# Sequence changes in a nanobody designed against a Lactobacillus FMN-binding domain-containing protein

The target was an FMN-binding domain-containing protein from Lactobacillus.

Target sequence: MKFKSGSYSSELEKPVKLKADVEIKNNQITDVKLSSAKGERKIEPELEAEFKGQIVSAQSVNIDGISSASILTKAVKSVVGNALAQARLDEESK

Starting nanobody, numbered sequentially along the chain: QVQLVESGGGLVQAGGSLRLSCAASGFISEDADFYWYRQAPGKEREWVAAIDWAGGETRYADSVKGRFTISRDNAKNTVYLQMNSLKPEDTAVYYCNVINLTRSGLWVRYWGQGTQVTVSA

Backbone model:
């Protein structure tokens, strides 16, 4: 999958209010931040770092998270996935 | 603050059974998820089982599928781990864990103190 370099954001309202900010450089996810829409902390730092570490290591949202059953893990996958969709390069036929 | 207290650990012969309990105190959100982890001497802590608090959906690590069952009793604020057909490889400290949404809107992970399970040959 190819990504356009840049900064991308997405917000989720339901079932968990969550904002993701994703940084992409040279077709690589380099950072993921999770917060409220106003940038306030929504997830304790060690738990947020675990999500970031898994996504950056996998270079996708196809992760196990903090156990795959968690409503929080599902919300993180959704909001980060929406941000990544914005970065996706359009590779239509010439 | 949430506090988790595990109980039910002990010494059991291989092939035996134990039932672990995790009693939770404090505010537990409907969106909380509960987990059992275990840590054997010299090894990293590993995930064993999970249950969502509201809907009761369960998941298991491959190493315990068919032998362990996680369950909950919302009225008692308690999560259980029924462990059957125990093997020496199941010897570990078992930890209860919750990821909870606090009243202030922060997602926080809480750990219990652990309970020792020892399975002899």
């Amino acid at each position: 999958m190819k990504f356009k370099s840049g900064s991308y954001s997405s917000e989720l309202e339901k079932p968990v209010k969550l904002k993701a900010d994703v940084e992409i450089k040279n077709n690589q996810i380099t950072d993921v931040k999770l917060s409220s829409a106003k940038g306030e902390r929504k997830i304790e730092p060690e738990l947020e770092a675990e999500f970031k570490g898994q996504i950056v290591s996998a270079q996708s949202v196809n992760i196990d998270g903090i156990s795959s059953a968690s409503i929080l893990t599902k919300a993180v996958k959704s909001v980060v996935g929406n941000a990544l969709a914005q970065a996706r390069l359009d590779e239509e036929s010439k | 603050q949430v506090q988790l207290v595990e109980s039910g650990g002990g010494l059991v012969q291989a092939g035996g059974s134990l039932r672990l309990s995790c009693a939770a105190s404090g505010f537990i959100s409907e969106d909380a998820d509960f987990y059992w982890y275990r840590q054997a001497p010299g090894k990293e802590r590993e995930w064993v089982a999970a249950i969502d608090w509201a809907g009761g959906e369960t998941r298991y690590a491959d190493s315990v599928k068919g032998r362990f069952t996680i369950s909950r009793d919302n009225a008692k604020n308690t999560v259980y781990l029924q462990m059957n057909s125990l093997k020496p490889e199941d010897t570990a400290v078992y930890y209860c864990n919750v990821i909870n949404l606090t009243r202030s809107g922060l997602w926080v992970r809480y750990w219990g103190q652990g309970t020792q399970v020892t399975v002899s040959a």

All structures and effects here were computationally predicted, not measured.

## 1. Y35→L and I99→V

We began with Y35→L in the nanobody's CDR1 and I99→V in CDR3, which together scored above the start. Y35 had rested against the target's I66 and S67, whereas leucine only grazed them. Valine kept the target's I66 but gave up L47. Less bulk may have let the surfaces settle together, and this variant became the parent sequence.

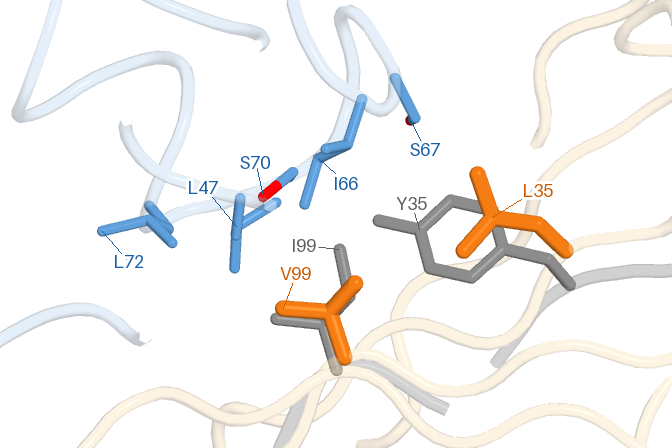
Y35→L and I99→V near target L47, I66 and S67, with old side chains gray, new ones orange and target residues blue. Dashes in these pictures mark polar contacts in a single prediction; the discussion ignores those that don't recur across predictions.

## 2. D31→Y and R59→T

Next came D31→Y in CDR1 and R59→T in CDR2, predicted to improve binding. Aspartate had met only the target's I71; tyrosine also covered P15 and V16, a nonpolar patch suited to a ring. Threonine stayed against target A69 but lost arginine's hydrogen bond to S68. The added packing plausibly outweighed that loss, and both replacements were carried forward.

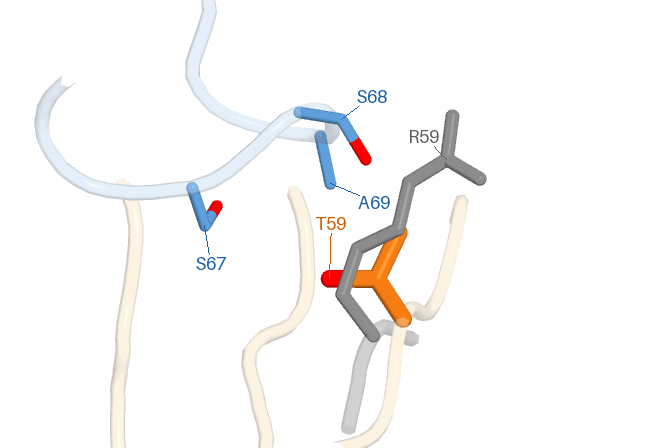
R59→T beside target S67, S68 and A69.

## 3. L35→Y

Restoring tyrosine in CDR1, L35→Y, was strongly disfavored by the calculation. Leucine had by now settled against the target's I66, and tyrosine touched both I66 and S67. Notice that extra contact was no benefit: the ring was probably too bulky here.

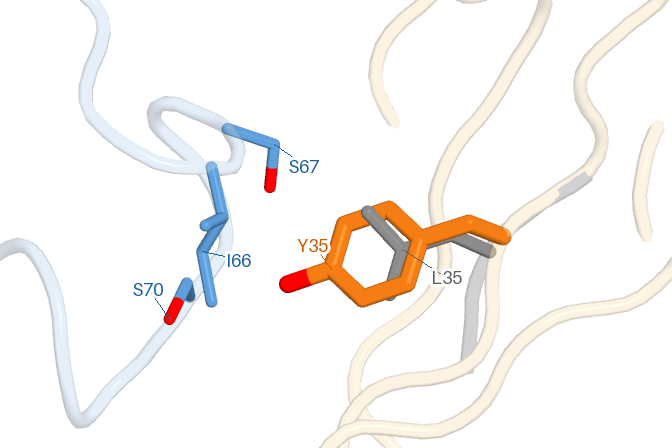
L35→Y near target I66, S67 and S70.

## 4. L35→F and R109→K

With L35→F in CDR1 and R109→K in CDR3, predicted affinity decreased sharply. Phenylalanine still met the target's I66. Lysine kept the backbone hydrogen bond to target E44 but lay against L47, losing the salt bridge to E50. The nanobody's G105 also lost its bond to target K42. Either replacement could have contributed.

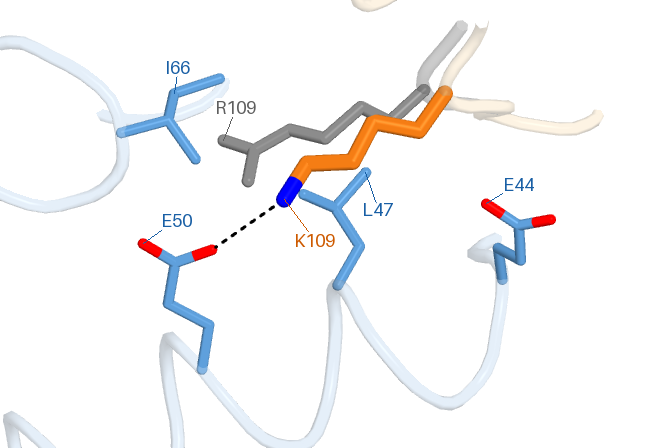
R109→K near target E44, L47 and E50.

## 5. W107→A and R109→T

The CDR3 pair W107→A and R109→T scored far below the parent sequence. Tryptophan had nestled among the target's V16, I43 and L72, its backbone bonded to K42 and E44, while arginine paired with E50. With both the ring and the charge gone, no reliable binding arrangement emerged.

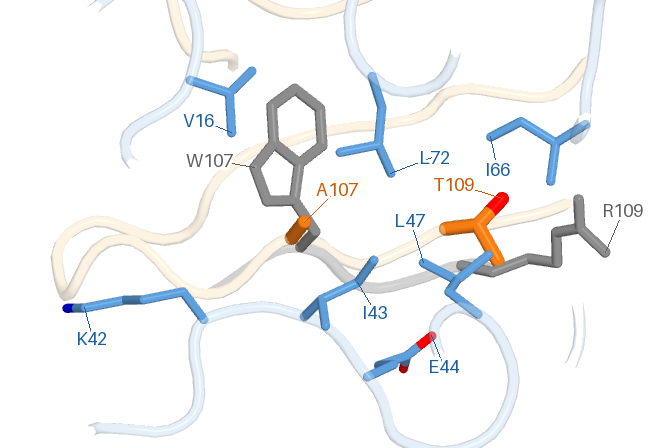
W107→A and R109→T near target V16, I43, E44 and L72.

## 6. G105→K and L106→H

For G105→K and L106→H, also in CDR3, the predicted effect was negative. Glycine's backbone hydrogen bond to the target's K42 disappeared. Leucine had lain along target R41, K42 and I43, but histidine met only K42. Placing lysine near this positively charged loop may have added to the cost.

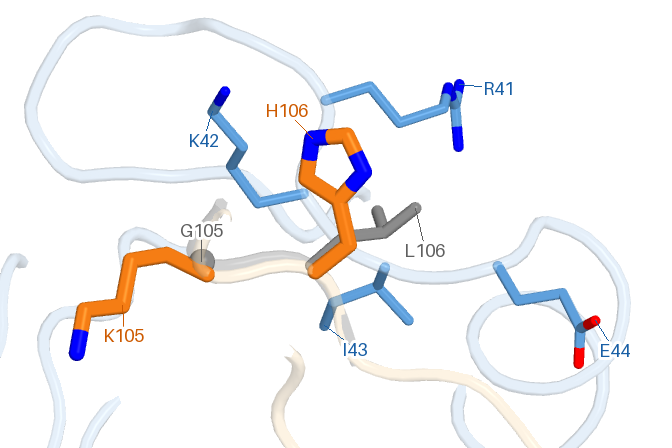
G105→K and L106→H beside target R41, K42 and I43.

## 7. V99→I and G105→I

Another CDR3 step, V99→I with G105→I, was predicted to impair binding severely. I99 regained the target's L47 alongside I66, but I105 lost the backbone bond to K42. Both replacements of G105 had now broken that bond, suggesting that the loop needed glycine's flexibility, although neither was tested alone.

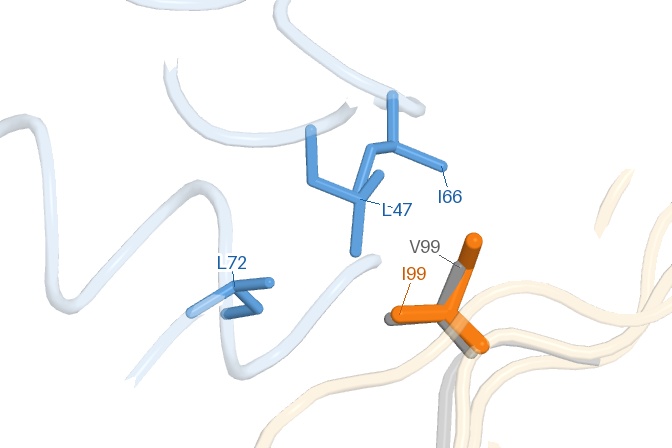
V99→I near target L47, I66 and L72.

## 8. W107→L

On its own, W107→L in CDR3 had a large negative predicted effect. The complex could not be placed with confidence, so we had no new contacts to examine. Leucine is hydrophobic too, but apparently could not stand in for the broad ring against the target's V16, I43 and L72.

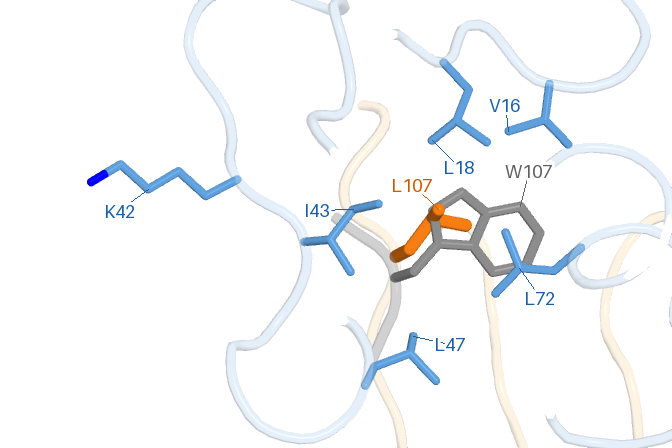
W107→L near target V16, I43 and L72.

## 9. R109→M

R109→M, again in CDR3, scored below the parent sequence. Methionine preserved the backbone bond to the target's E44 and leaned on L47, but an uncharged side chain cannot form a salt bridge with E50. The nonpolar contact seemed a poor substitute.

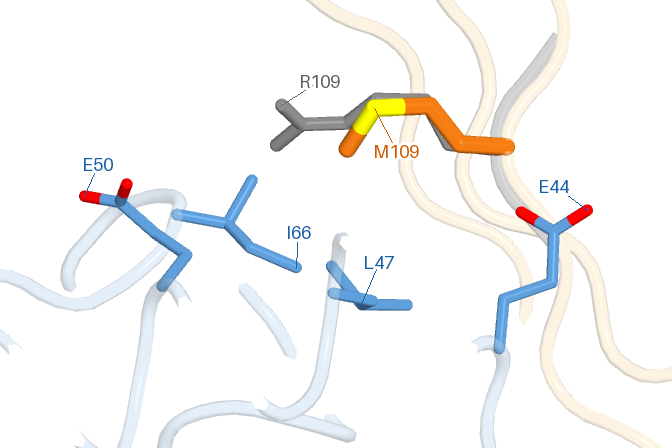
R109→M near target E44, L47 and E50.

## 10. Y31→S and L106→Q

The calculation strongly disfavored Y31→S in CDR1 combined with L106→Q in CDR3. Serine left the target's P15 and scarcely reached V16 and I71. Glutamine retained only target K42, losing R41 and I43. Polar side chains had thinned the packing in separate places, and we could not apportion the cost.

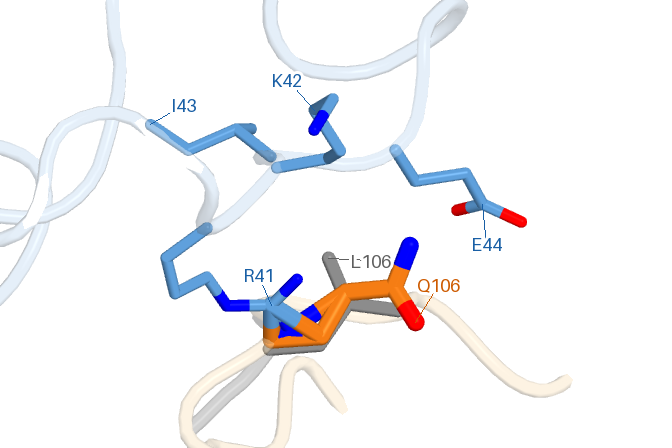
L106→Q beside target R41, K42 and I43.

## 11. V108→N and R109→D

Predicted affinity decreased steeply with V108→N and R109→D in CDR3, and no dependable complex was obtained. V108 had only brushed the target's E44. Charge reversal at 109 was the likelier cause, since aspartate would face the target's acidic E44 and E50.

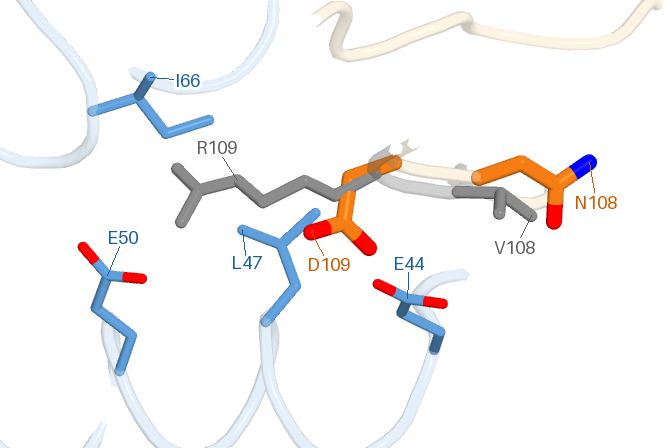
V108→N and R109→D laid onto the parent sequence's pose, near target E44 and E50.

## 12. D52→V

Turning to CDR2, D52→V increased predicted affinity. Aspartate had sat against the target's I71, while valine packed against A69. The nanobody's D33 gained target I66, though its Y31 lost P15. Removing a charge from a nonpolar contact probably helped, and this became the parent sequence.

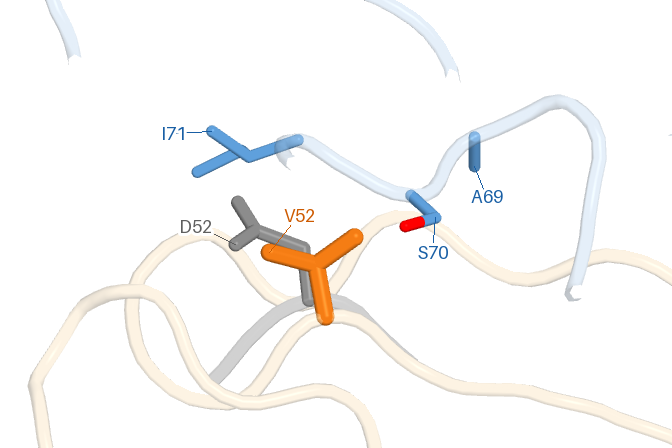
D52→V beside target A69, S70 and I71.

## 13. E57→S and W107→V

E57→S in CDR2 with W107→V in CDR3 was predicted to impair binding. Serine lost the salt bridge to the target's K74 and most contact with A69. Valine kept the backbone bonds and packing on target I43 and L72, but lost V16. Why this complex held when the leucine version had not was unclear from the contacts; the parent sequence had also changed.

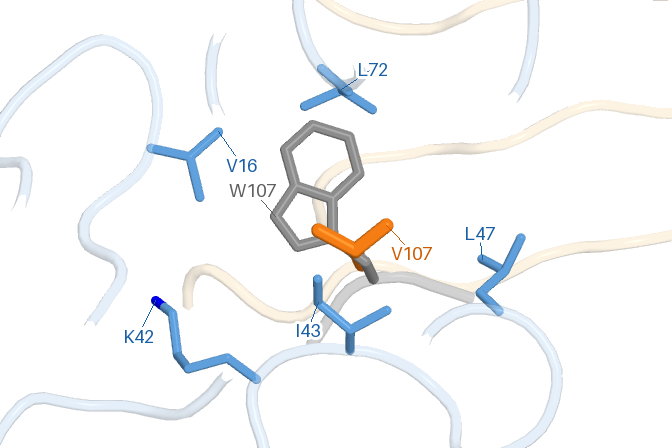
W107→V near target V16, I43 and L72.

## 14. V52→L and L106→P

Combining V52→L in CDR2 with L106→P in CDR3 scored far below the parent sequence. L52 only skimmed the target's A69, and proline scarcely met K42. The nanobody's G105 lost its bond to target K42, and its W107 lost L72. Proline may have distorted the loop, and new hydrogen bonds from nanobody R103 to the target backbone at E13 and P15 did not compensate.

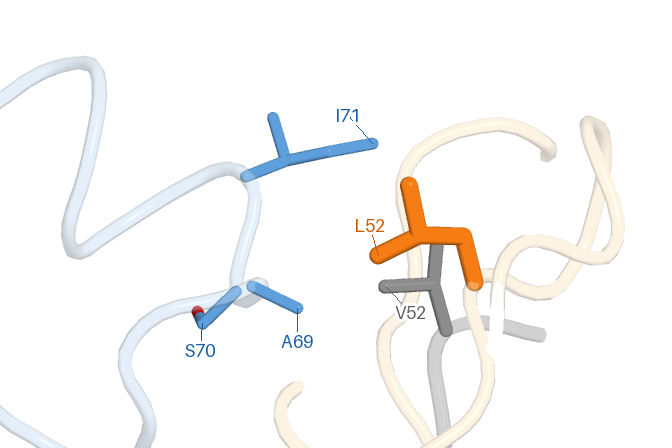
V52→L beside target A69, S70 and I71.

## 15. A50→N and T59→V

The predicted effect of A50→N and T59→V, both in CDR2, was about neutral. Asparagine added a hydrogen bond to the target's S67, and valine firmed up contact with A69, while the nanobody's D33 lost target I66. Gains and losses may have cancelled, and the parent sequence was kept.

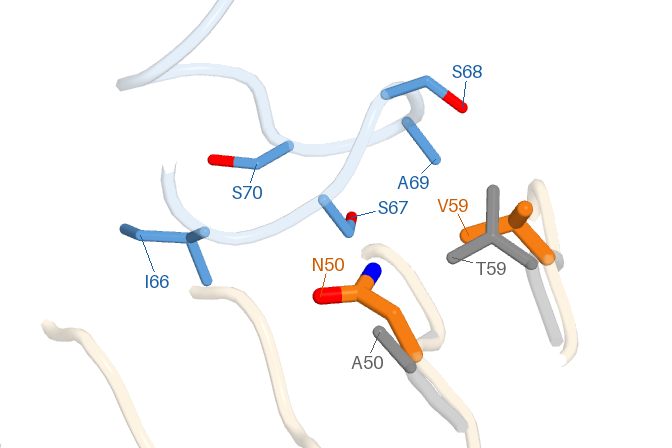
A50→N and T59→V near target S67, S68 and A69.

## 16. A50→G

A50→G in CDR2 scored about level with the parent sequence and was not adopted. Alanine's faint contact with the target's S67 vanished, and the nanobody's framework W47 met that serine instead. Position 50 appeared to contribute little.

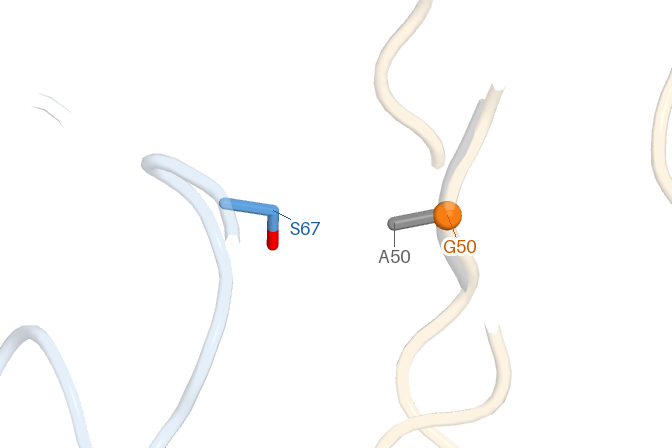
A50→G beside target S67.

## 17. D33→W and V99→R

D33→W in CDR1 with V99→R in CDR3 was heavily disfavored by the calculation, leaving no trustworthy placement. Aspartate had hydrogen-bonded to the target's S70, and both original residues had touched I66. A large ring and a long, charged side chain probably could not fit there.

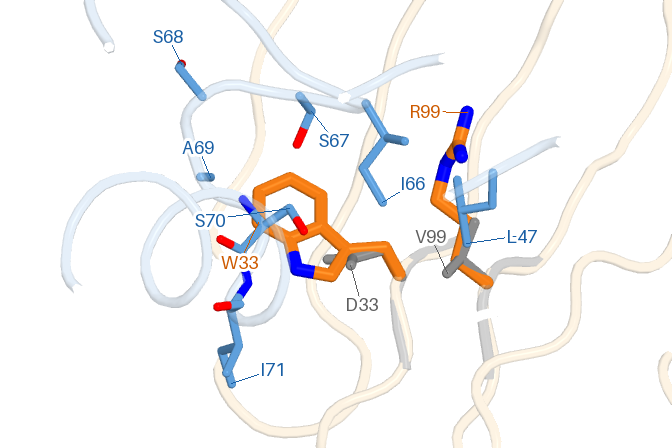
D33→W and V99→R laid onto the parent sequence's pose, near target I66 and S70.

## 18. T59→S and R109→K

Predicted affinity decreased with T59→S in CDR2 and R109→K in CDR3. This time lysine kept both the backbone bond to the target's E44 and the salt bridge to E50. Serine shed only faint contacts with target S68 and A69. The contacts did not clearly explain the decline.

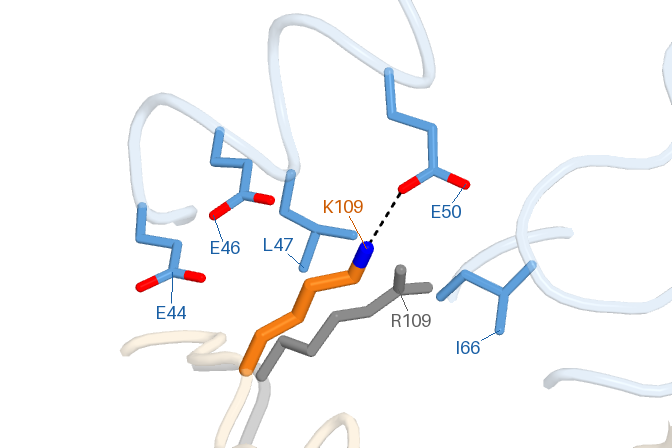
R109→K near target E44, L47 and E50.

## 19. Y31→F and V108→I

Y31→F in CDR1 and V108→I in CDR3 left predicted affinity essentially unchanged, and were not kept. Phenylalanine covered the target's V16 and I71 as tyrosine had, suggesting that the ring mattered more than its hydroxyl. Isoleucine, like valine, only brushed target E44.

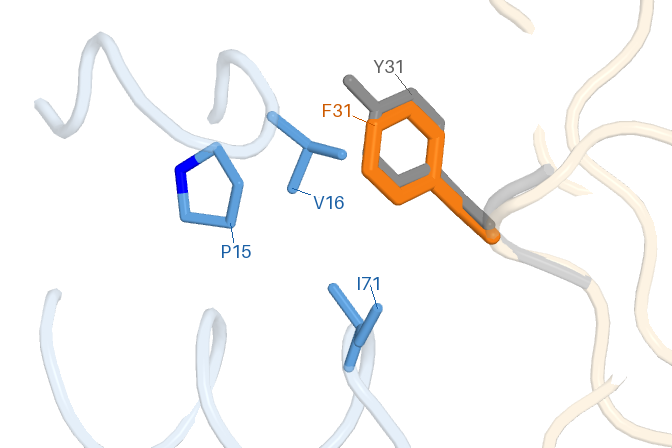
Y31→F near target P15, V16 and I71.

## What the predictions favored

The best design came from step 12 and carried D31→Y, Y35→L, D52→V, R59→T and I99→V. It scored far above the start, with a confidently predicted interface.

Final sequence: QVQLVESGGGLVQAGGSLRLSCAASGFISEYADFLWYRQAPGKEREWVAAIVWAGGETTYADSVKGRFTISRDNAKNTVYLQMNSLKPEDTAVYYCNVVNLTRSGLWVRYWGQGTQVTVSA

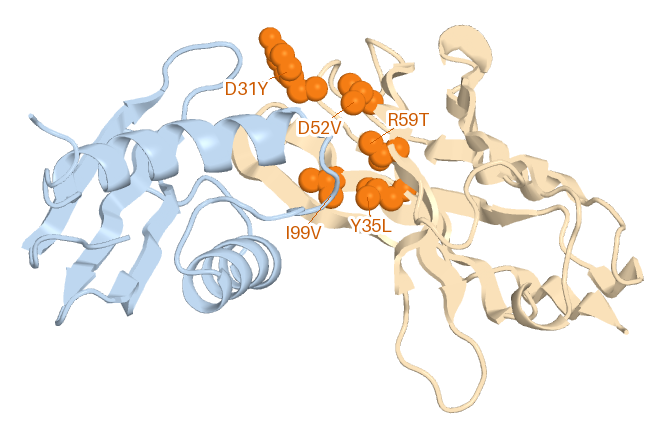
The final complex, with the target pale blue, the nanobody pale orange and side chains that differ from the start as orange spheres.

So what did this target want? In CDR3, the predictions favored G105, L106 and W107 along the target's R41 to E44 loop, combining backbone hydrogen bonds with nonpolar packing, and the tryptophan reaching V16 and L72. They favored R109 opposite target E50, and every variant without that arginine scored lower.

Elsewhere, they favored an aromatic ring at nanobody position 31 over target V16 and I71, valine at 52 against A69, and compact aliphatic residues at 35 and 99 near I66. The nanobody's D33 and E57 supplied a hydrogen bond to target S70 and a salt bridge to K74, though neither was tested alone. Positions 50, 59 and 108 seemed more tolerant.

The predictions argued against rings at nanobody position 35, smaller residues at 107 and loss of charge at 109. With less certainty, since these came in pairs, they also argued against added bulk at 33, 99 or 105 and polar residues or proline at 106.